Scientist: The target is a response regulator transcription factor from Bacillaceae.

Target sequence: MAKIALLDKDPLARDKMRQSLRMEESYRIVAEGQDGRFVLPIMRAHNPDIYIMCSKMPNVNGVEAAKELIEEVSEAKIIMVFSNEQDIELTASLCAGVMGFVSIERIEDWLKEAVRNLLSNRIYMDPYISTEILKEYRKLSDRTKKHKFGRASIFTTREQVVLQSLVKGKSNFEIADELHISDKTVKNHISSILKKSDTECRTRAVVKAIKYGWVKF

Starting binder: PSTSEDRMKDDKLFLILEHVDEYPDQYSSEQLEIILDTIEEWSDKYPDSPHYEAHQEFYKAIKKKLDERQ

Structure prediction before any mutation:
Amino acid sequence: MAKIALLDKDPLARDKMRQSLRMEESYRIVAEGQDGRFVLPIMRAHNPDIYIMCSKMPNVNGVEAAKELIEEVSEAKIIMVFSNEQDIELTASLCAGVMGFVSIERIEDWLKEAVRNLLSNRIYMDPYISTEILKEYRKLSDRTKKHKFGRASIFTTREQVVLQSLVKGKSNFEIADELHISDKTVKNHISSILKKSDTECRTRAVVKAIKYGWVKF
Amino acid sequence: PSTSEDRMKDDKLFLILEHVDEYPDQYSSEQLEIILDTIEEWSDKYPDSPHYEAHQEFYKAIKKKLDERQ
Repeated sequence: MAKIALLDKDPLARDKMRQSLRMEESYRIVAEGQDGRFVLPIMRAHNPDIYIMCSKMPNVNGVEAAKELIEEVSEAKIIMVFSNEQDIELTASLCAGVMGFVSIERIEDWLKEAVRNLLSNRIYMDPYISTEILKEYRKLSDRTKKHKFGRASIFTTREQVVLQSLVKGKSNFEIADELHISDKTVKNHISSILKKSDTECRTRAVVKAIKYGWVKF
Repeated sequence: PSTSEDRMKDDKLFLILEHVDEYPDQYSSEQLEIILDTIEEWSDKYPDSPHYEAHQEFYKAIKKKLDERQ
């Protein structure tokens, strides 16, 4: 028998959660609250196995409530429910220890499975949420390394300058004039860039250079 | 990973990828491509991750599922 607490200011949202969990045998709702301030009192009074909380609550929001709870109970199992992804700091919630994320629109289909996963020490994430978190991981680890330095090691110094000009939309003639070299020399650099980047045309090379951070912006 | 935040993110990445591998049908092909790109870029930055081999196995599994859609 798993004990479940529901925290959301909206009674309609709590009703959806109750209906989703009505498959009786294994789950019992032992407490409900309208405000994140109630998470610690509910923990002390009922010791729930699962806390289902809205990301947006008055006074103490879901992320704050999760942090307070996990500081007191390090193995607390929390499912965050959200209606708007802008109302939640997704990376911060995951780092705080939230292991379940379910959108309000998907409660009926997925909340029961999310509870099952968390009781088994697994996570559950709405596909939108997992994708957005992983995009943030890329921005921090890869974009800083590749985009801020703006250079791929496979290109010569001159090829790097030519590639930067291509990304800025300059023509072969403009590049040749700017670098004080012939049109033929510019074409040779572009051909080498295409070969080294494994691309068939300058447009594809520009897209790939932006994607892999081979250039400065 | 050199910081406690980076180590925590590395551990959470494992959990996210395990979930993706368990529920691949919930993800669009575009979402799976983003996930594959993330695995590749993260693995390049943290080759000493304790999860490095698991990340490669998840990459192979997710790539196979993506290829089967084409």

Colleague: Every structure and binding effect here is inferred by computation, not measured.

Scientist: With the starting binder as the reference, what does E18K/Q31F do? Its Glu18 has no steady partner, and its Gln31 grazes target Pro127, Tyr128 and Thr131.

Colleague: That design is inferior by the score. It cannot be placed reliably on the target, so contacts offer no explanation.

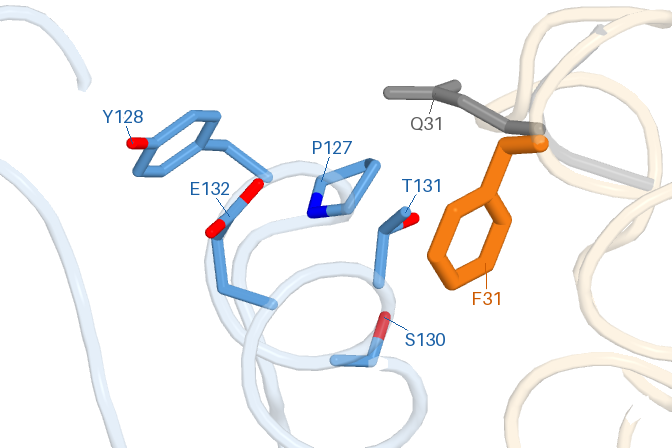
Q31F near target Pro127, Tyr128 and Thr131, with the old side chain gray, the new orange and target residues blue. Each close-up shows one of several predicted models, with close polar atoms joined by dashes; some don't hold up in repeat predictions, and the text doesn't count them.

Scientist: And I16V? Binder Ile16, in the first helix, rests against target Met125, Ile133 and Leu134.

Colleague: Predicted binding is about unchanged. Valine loses Ile133 but keeps the other two, which apparently suffices. The reference stays.

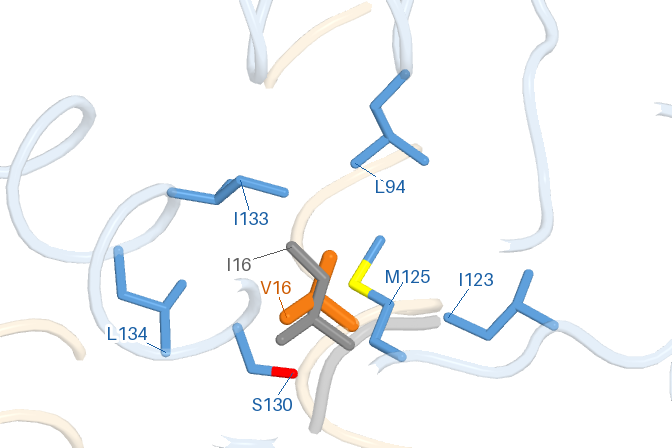
I16V beside target Met125, Ile133 and Leu134.

Scientist: What about K9Y/I34R? Binder Lys9 touches target Tyr137 and makes a backbone hydrogen bond to it, while Ile34 meets target Thr131 and Lys135.

Colleague: The pair is computed to be unfavorable. Its placement is uncertain, though arginine near Lys135 might be repelled.

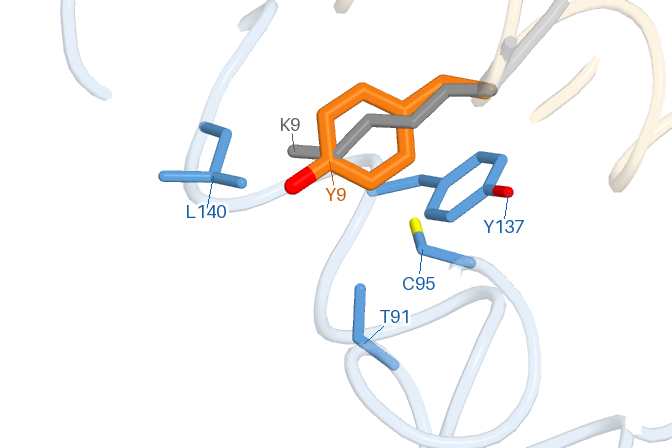
K9Y near target Cys95 and Tyr137.

Scientist: E22L/T38K replaces binder Glu22, which forms a salt bridge with target Arg122, and Thr38, which lies against target Leu134 and Arg138.

Colleague: It is predicted to diminish binding, and no dependable arrangement emerges. Lysine beside the positive Arg138 is one possible cause.

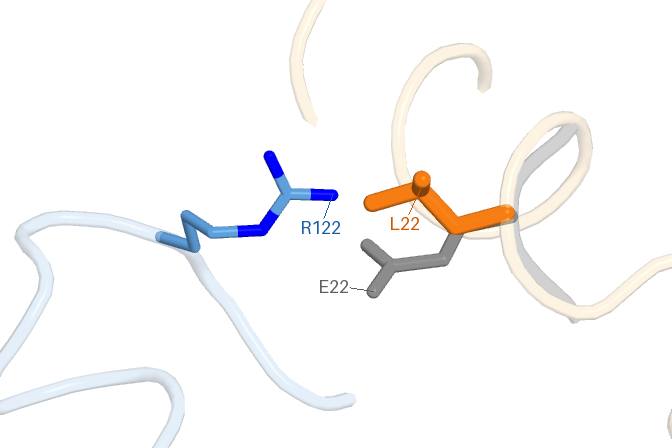
E22L beside target Arg122.

Scientist: Suppose those same residues change through E22W/T38V?

Colleague: The score is about level, and the reference stands. Tryptophan leans on target Arg122, valine keeps threonine's partners, and binder Asp37 gains a salt bridge to target Arg138. The Glu22 bridge thus seems replaceable.

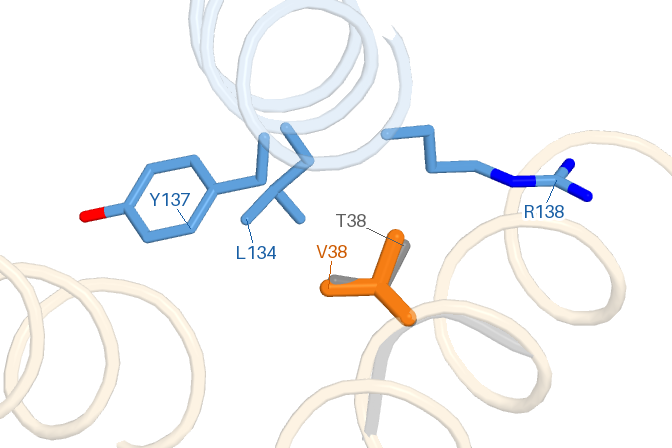
T38V among target Leu134, Tyr137 and Arg138.

Scientist: I16V/K45N combines the earlier valine swap with a change at binder Lys45, which brushes target Ser141.

Colleague: This is computed to be roughly neutral and is not kept. Valine again loses target Ile133, asparagine contacts Ser141, and binder Gln26 loses its hydrogen bond to target Tyr124.

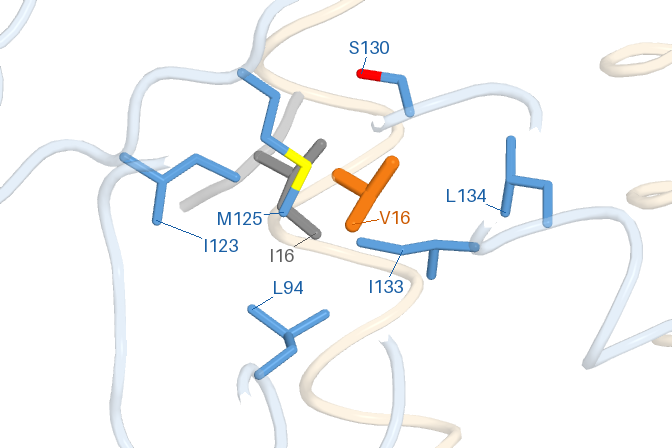
I16V near target Met125, Ile133 and Leu134.

Scientist: How does H19Y/Y27Q fare? Binder His19 lies along target Ile123, Tyr124 and Met125, hydrogen bonding to the Met125 backbone. Binder Tyr27 touches target Pro127 and hydrogen bonds to Ser130.

Colleague: By the score it is inferior, with no trustworthy placement. Either swap might disrupt those hydrogen bonds.

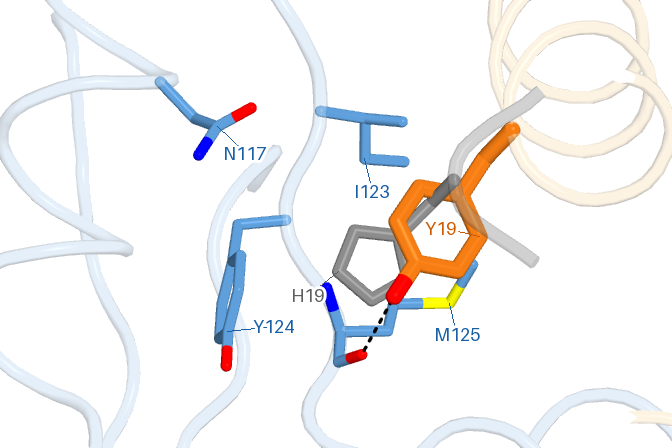
H19Y beside target Ile123, Tyr124 and Met125.

Scientist: And I16L/K45E, changing the isoleucine against target Met125, Ile133 and Leu134 and the lysine near target Ser141?

Colleague: Binding is predicted to diminish. The geometry is unresolved, so I cannot separate leucine's different branching from the charge reversal.

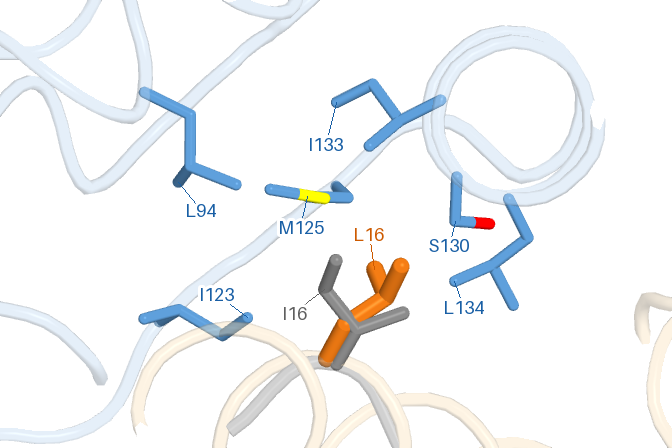
I16L among target Met125, Ile133 and Leu134.

Scientist: E41S falls in the binder's second helix. Glu41 forms a salt bridge with target Arg138 and sits near target Asp142.

Colleague: This design is far superior by the score and becomes the reference. Serine hydrogen bonds to target Ser141 and Asp142, while binder Asp37 takes over the Arg138 bridge. Binder Thr38 gains contact with target Tyr137 and a hydrogen bond to the Leu134 backbone. A small, neutral hydroxyl side chain probably relieves repulsion from Asp142 and lets the helix settle.

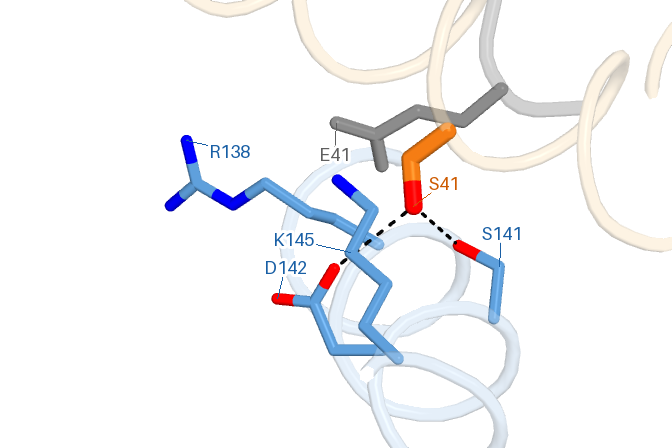
E41S beside target Arg138, Ser141 and Asp142.

Scientist: On that background, what of L15I/E18V? Binder Leu15 touches target Ile123, and Glu18 just reaches target Arg122.

Colleague: It is computed to be strongly unfavorable, without a reliable bound structure. Both new side chains branch near the backbone, which may destabilize the helix.

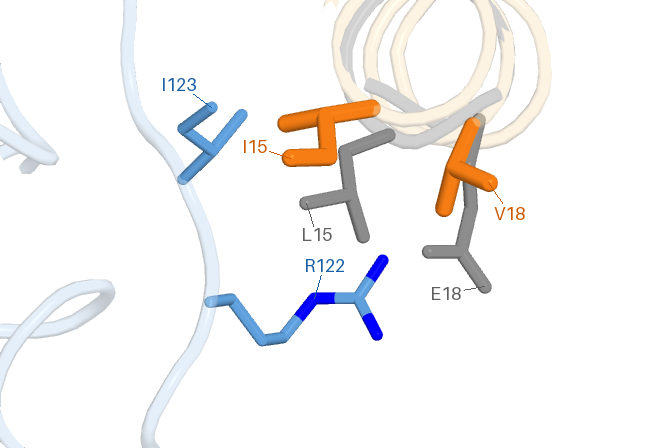
L15I/E18V near target Arg122 and Ile123.

Scientist: I16Y/I35Y changes two isoleucines that contact target Leu134. Binder Ile16 also meets target Leu94 and Met125.

Colleague: The swaps are predicted to diminish binding greatly. The fit is uncertain, but tyrosines may be too bulky or polar for this hydrophobic patch.

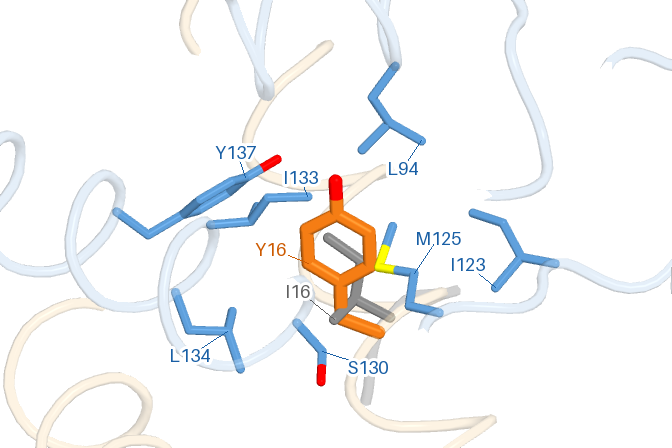
I16Y among target Leu94, Met125 and Leu134.

Scientist: What happens with E5Y/K9L? Binder Glu5 lacks a steady contact, while Lys9 lies against target Tyr137 and Leu140.

Colleague: Together they are predicted to boost binding, and both join the reference. Tyrosine skims target Thr91 and Cys95. Leucine meets Cys95 and Tyr137 and keeps the backbone bond, although binder His19 loses its bond to target Met125. Added nonpolar contact may explain the gain, but neither swap is isolated.

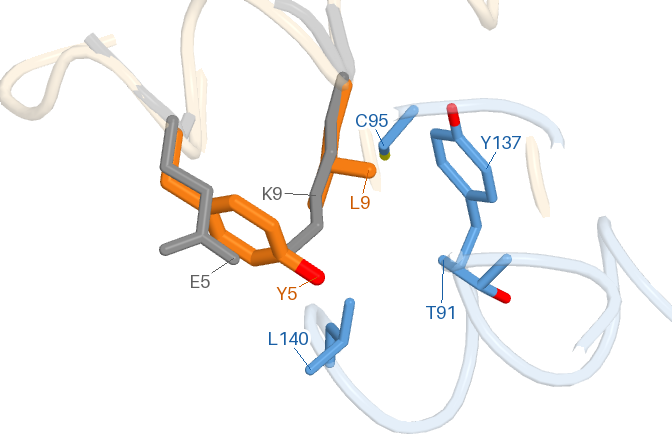
E5Y/K9L near target Thr91, Cys95, Tyr137 and Leu140.

Scientist: And L15M/Y52Q? Binder Leu15 now touches target Met99 and Ile123, and Tyr52, in the binder's third helix, has no regular target partner.

Colleague: That design scores as inferior. Methionine keeps both neighbors, glutamine stays unengaged, and binder Lys45 gains a hydrogen bond to target Thr144, so the contacts do not explain the decline.

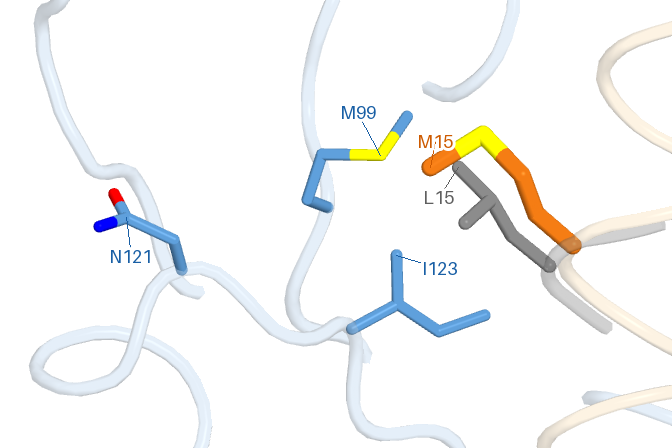
L15M beside target Met99 and Ile123.

Scientist: H19N/S28T changes the histidine along target Ile123, Tyr124 and Met125, plus a binder loop serine with no lasting target contact.

Colleague: The pair is computed to be favorable and becomes the reference. Asparagine hydrogen bonds to the backbones of Ile123 and Met125, while threonine finds no target partner. An amide matching the exposed backbone of this target loop is the likelier reason, though S28T may contribute.

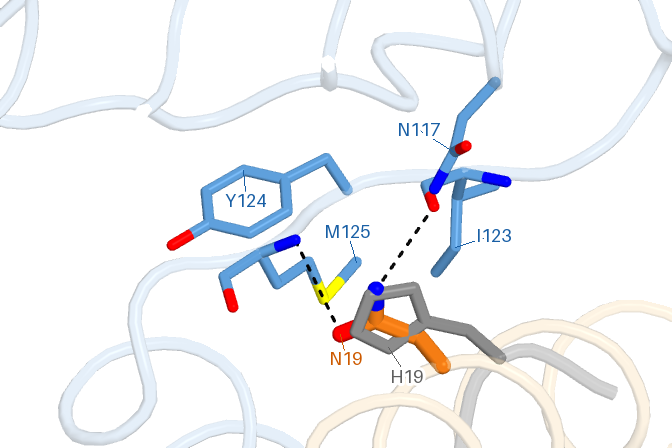
H19N alongside target Ile123, Tyr124 and Met125.

Scientist: How about S2D/Q26L? Binder Ser2 makes no steady contact. Binder Gln26 hydrogen bonds to target Arg106 and Tyr124 and rests against Trp110 and Pro127.

Colleague: It is predicted to diminish binding. Aspartate stays unengaged, and leucine retains Trp110 and Pro127 but loses both hydrogen bonds, plausibly causing the decline.

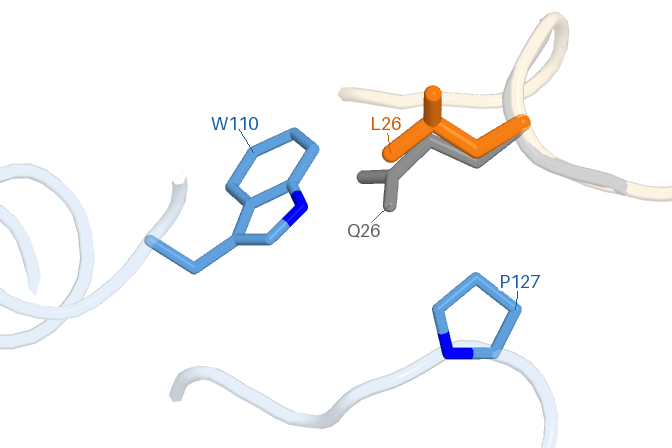
Q26L beside target Trp110 and Pro127.

Scientist: Y5E/Y23F replaces binder Tyr5, which grazes target Cys95, and Tyr23, which touches target Trp110 and Tyr124 and hydrogen bonds to Glu113 and Asn117.

Colleague: This is inferior by the score. The binder shifts, glutamate finds no steady partner, and phenylalanine touches Asn117 and Tyr124 without hydrogen bonding. The missing hydroxyl may be responsible, but so may the reversion at position 5.

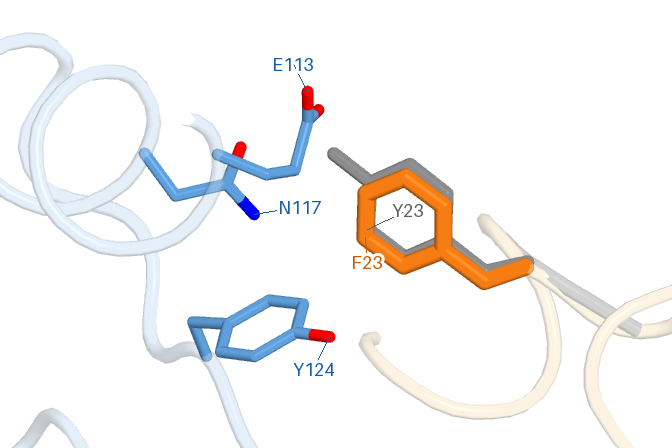
Y23F near target Glu113, Asn117 and Tyr124.

Scientist: What does E22Y/Q26N do? Binder Glu22 pairs with target Arg122 near the like-charged Glu113, and binder Gln26 bonds to target Arg106 and Tyr124.

Colleague: Predicted binding hardly moves, so the reference holds. Tyrosine lies against Arg122. Asparagine keeps target Trp110 and Pro127 and hydrogen bonds to Glu113, which loses its bond to binder Tyr23. Gains and losses may cancel.

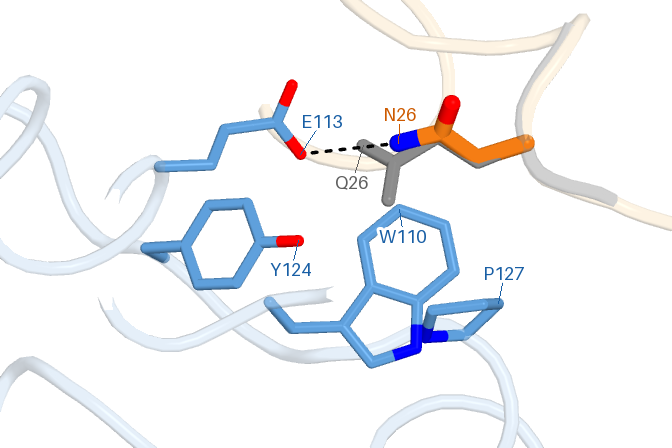
Q26N among target Trp110, Glu113, Tyr124 and Pro127.

Scientist: Which design is best overall?

Colleague: The one carrying E5Y/K9L/H19N/S28T/E41S is far superior to the start by the score, with a confidently modelled interface.

Its sequence: PSTSYDRMLDDKLFLILENVDEYPDQYTSEQLEIILDTIESWSDKYPDSPHYEAHQEFYKAIKKKLDERQ

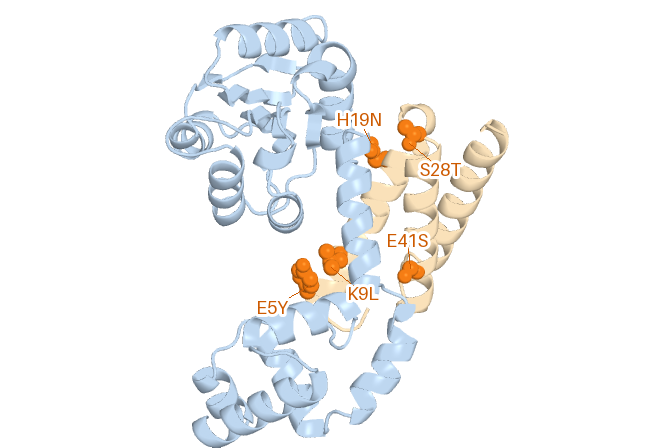
The final complex, with the target pale blue, the binder pale orange and side chains differing from the start as orange spheres.

Scientist: So what does this target want from a binder?

Colleague: The predictions favor a nonpolar center, with binder Leu9, Leu13 and Trp42 against target Tyr137, and binder Leu15, Ile16 and Ile35 covering the patch of target Ile123, Met125 and Leu134. Valine is tolerated at 16.

Around it, they favor well-matched polar groups: an amide at binder position 19 for the target loop's backbone, tyrosines at 23 and 27, and a hydrogen-bonding side chain at 26. The clearest preference is for small, neutral serine at 41 near target Asp142, leaving binder Asp37 to pair with target Arg138. Binder position 22 accepts glutamate or an aromatic ring.

On the less certain evidence of paired swaps, the predictions favor avoiding tyrosines at 16 and 35, positive charges at 34 and 38, branching near the backbone at 15 and 18, and removal of the polar groups at 23 and 26.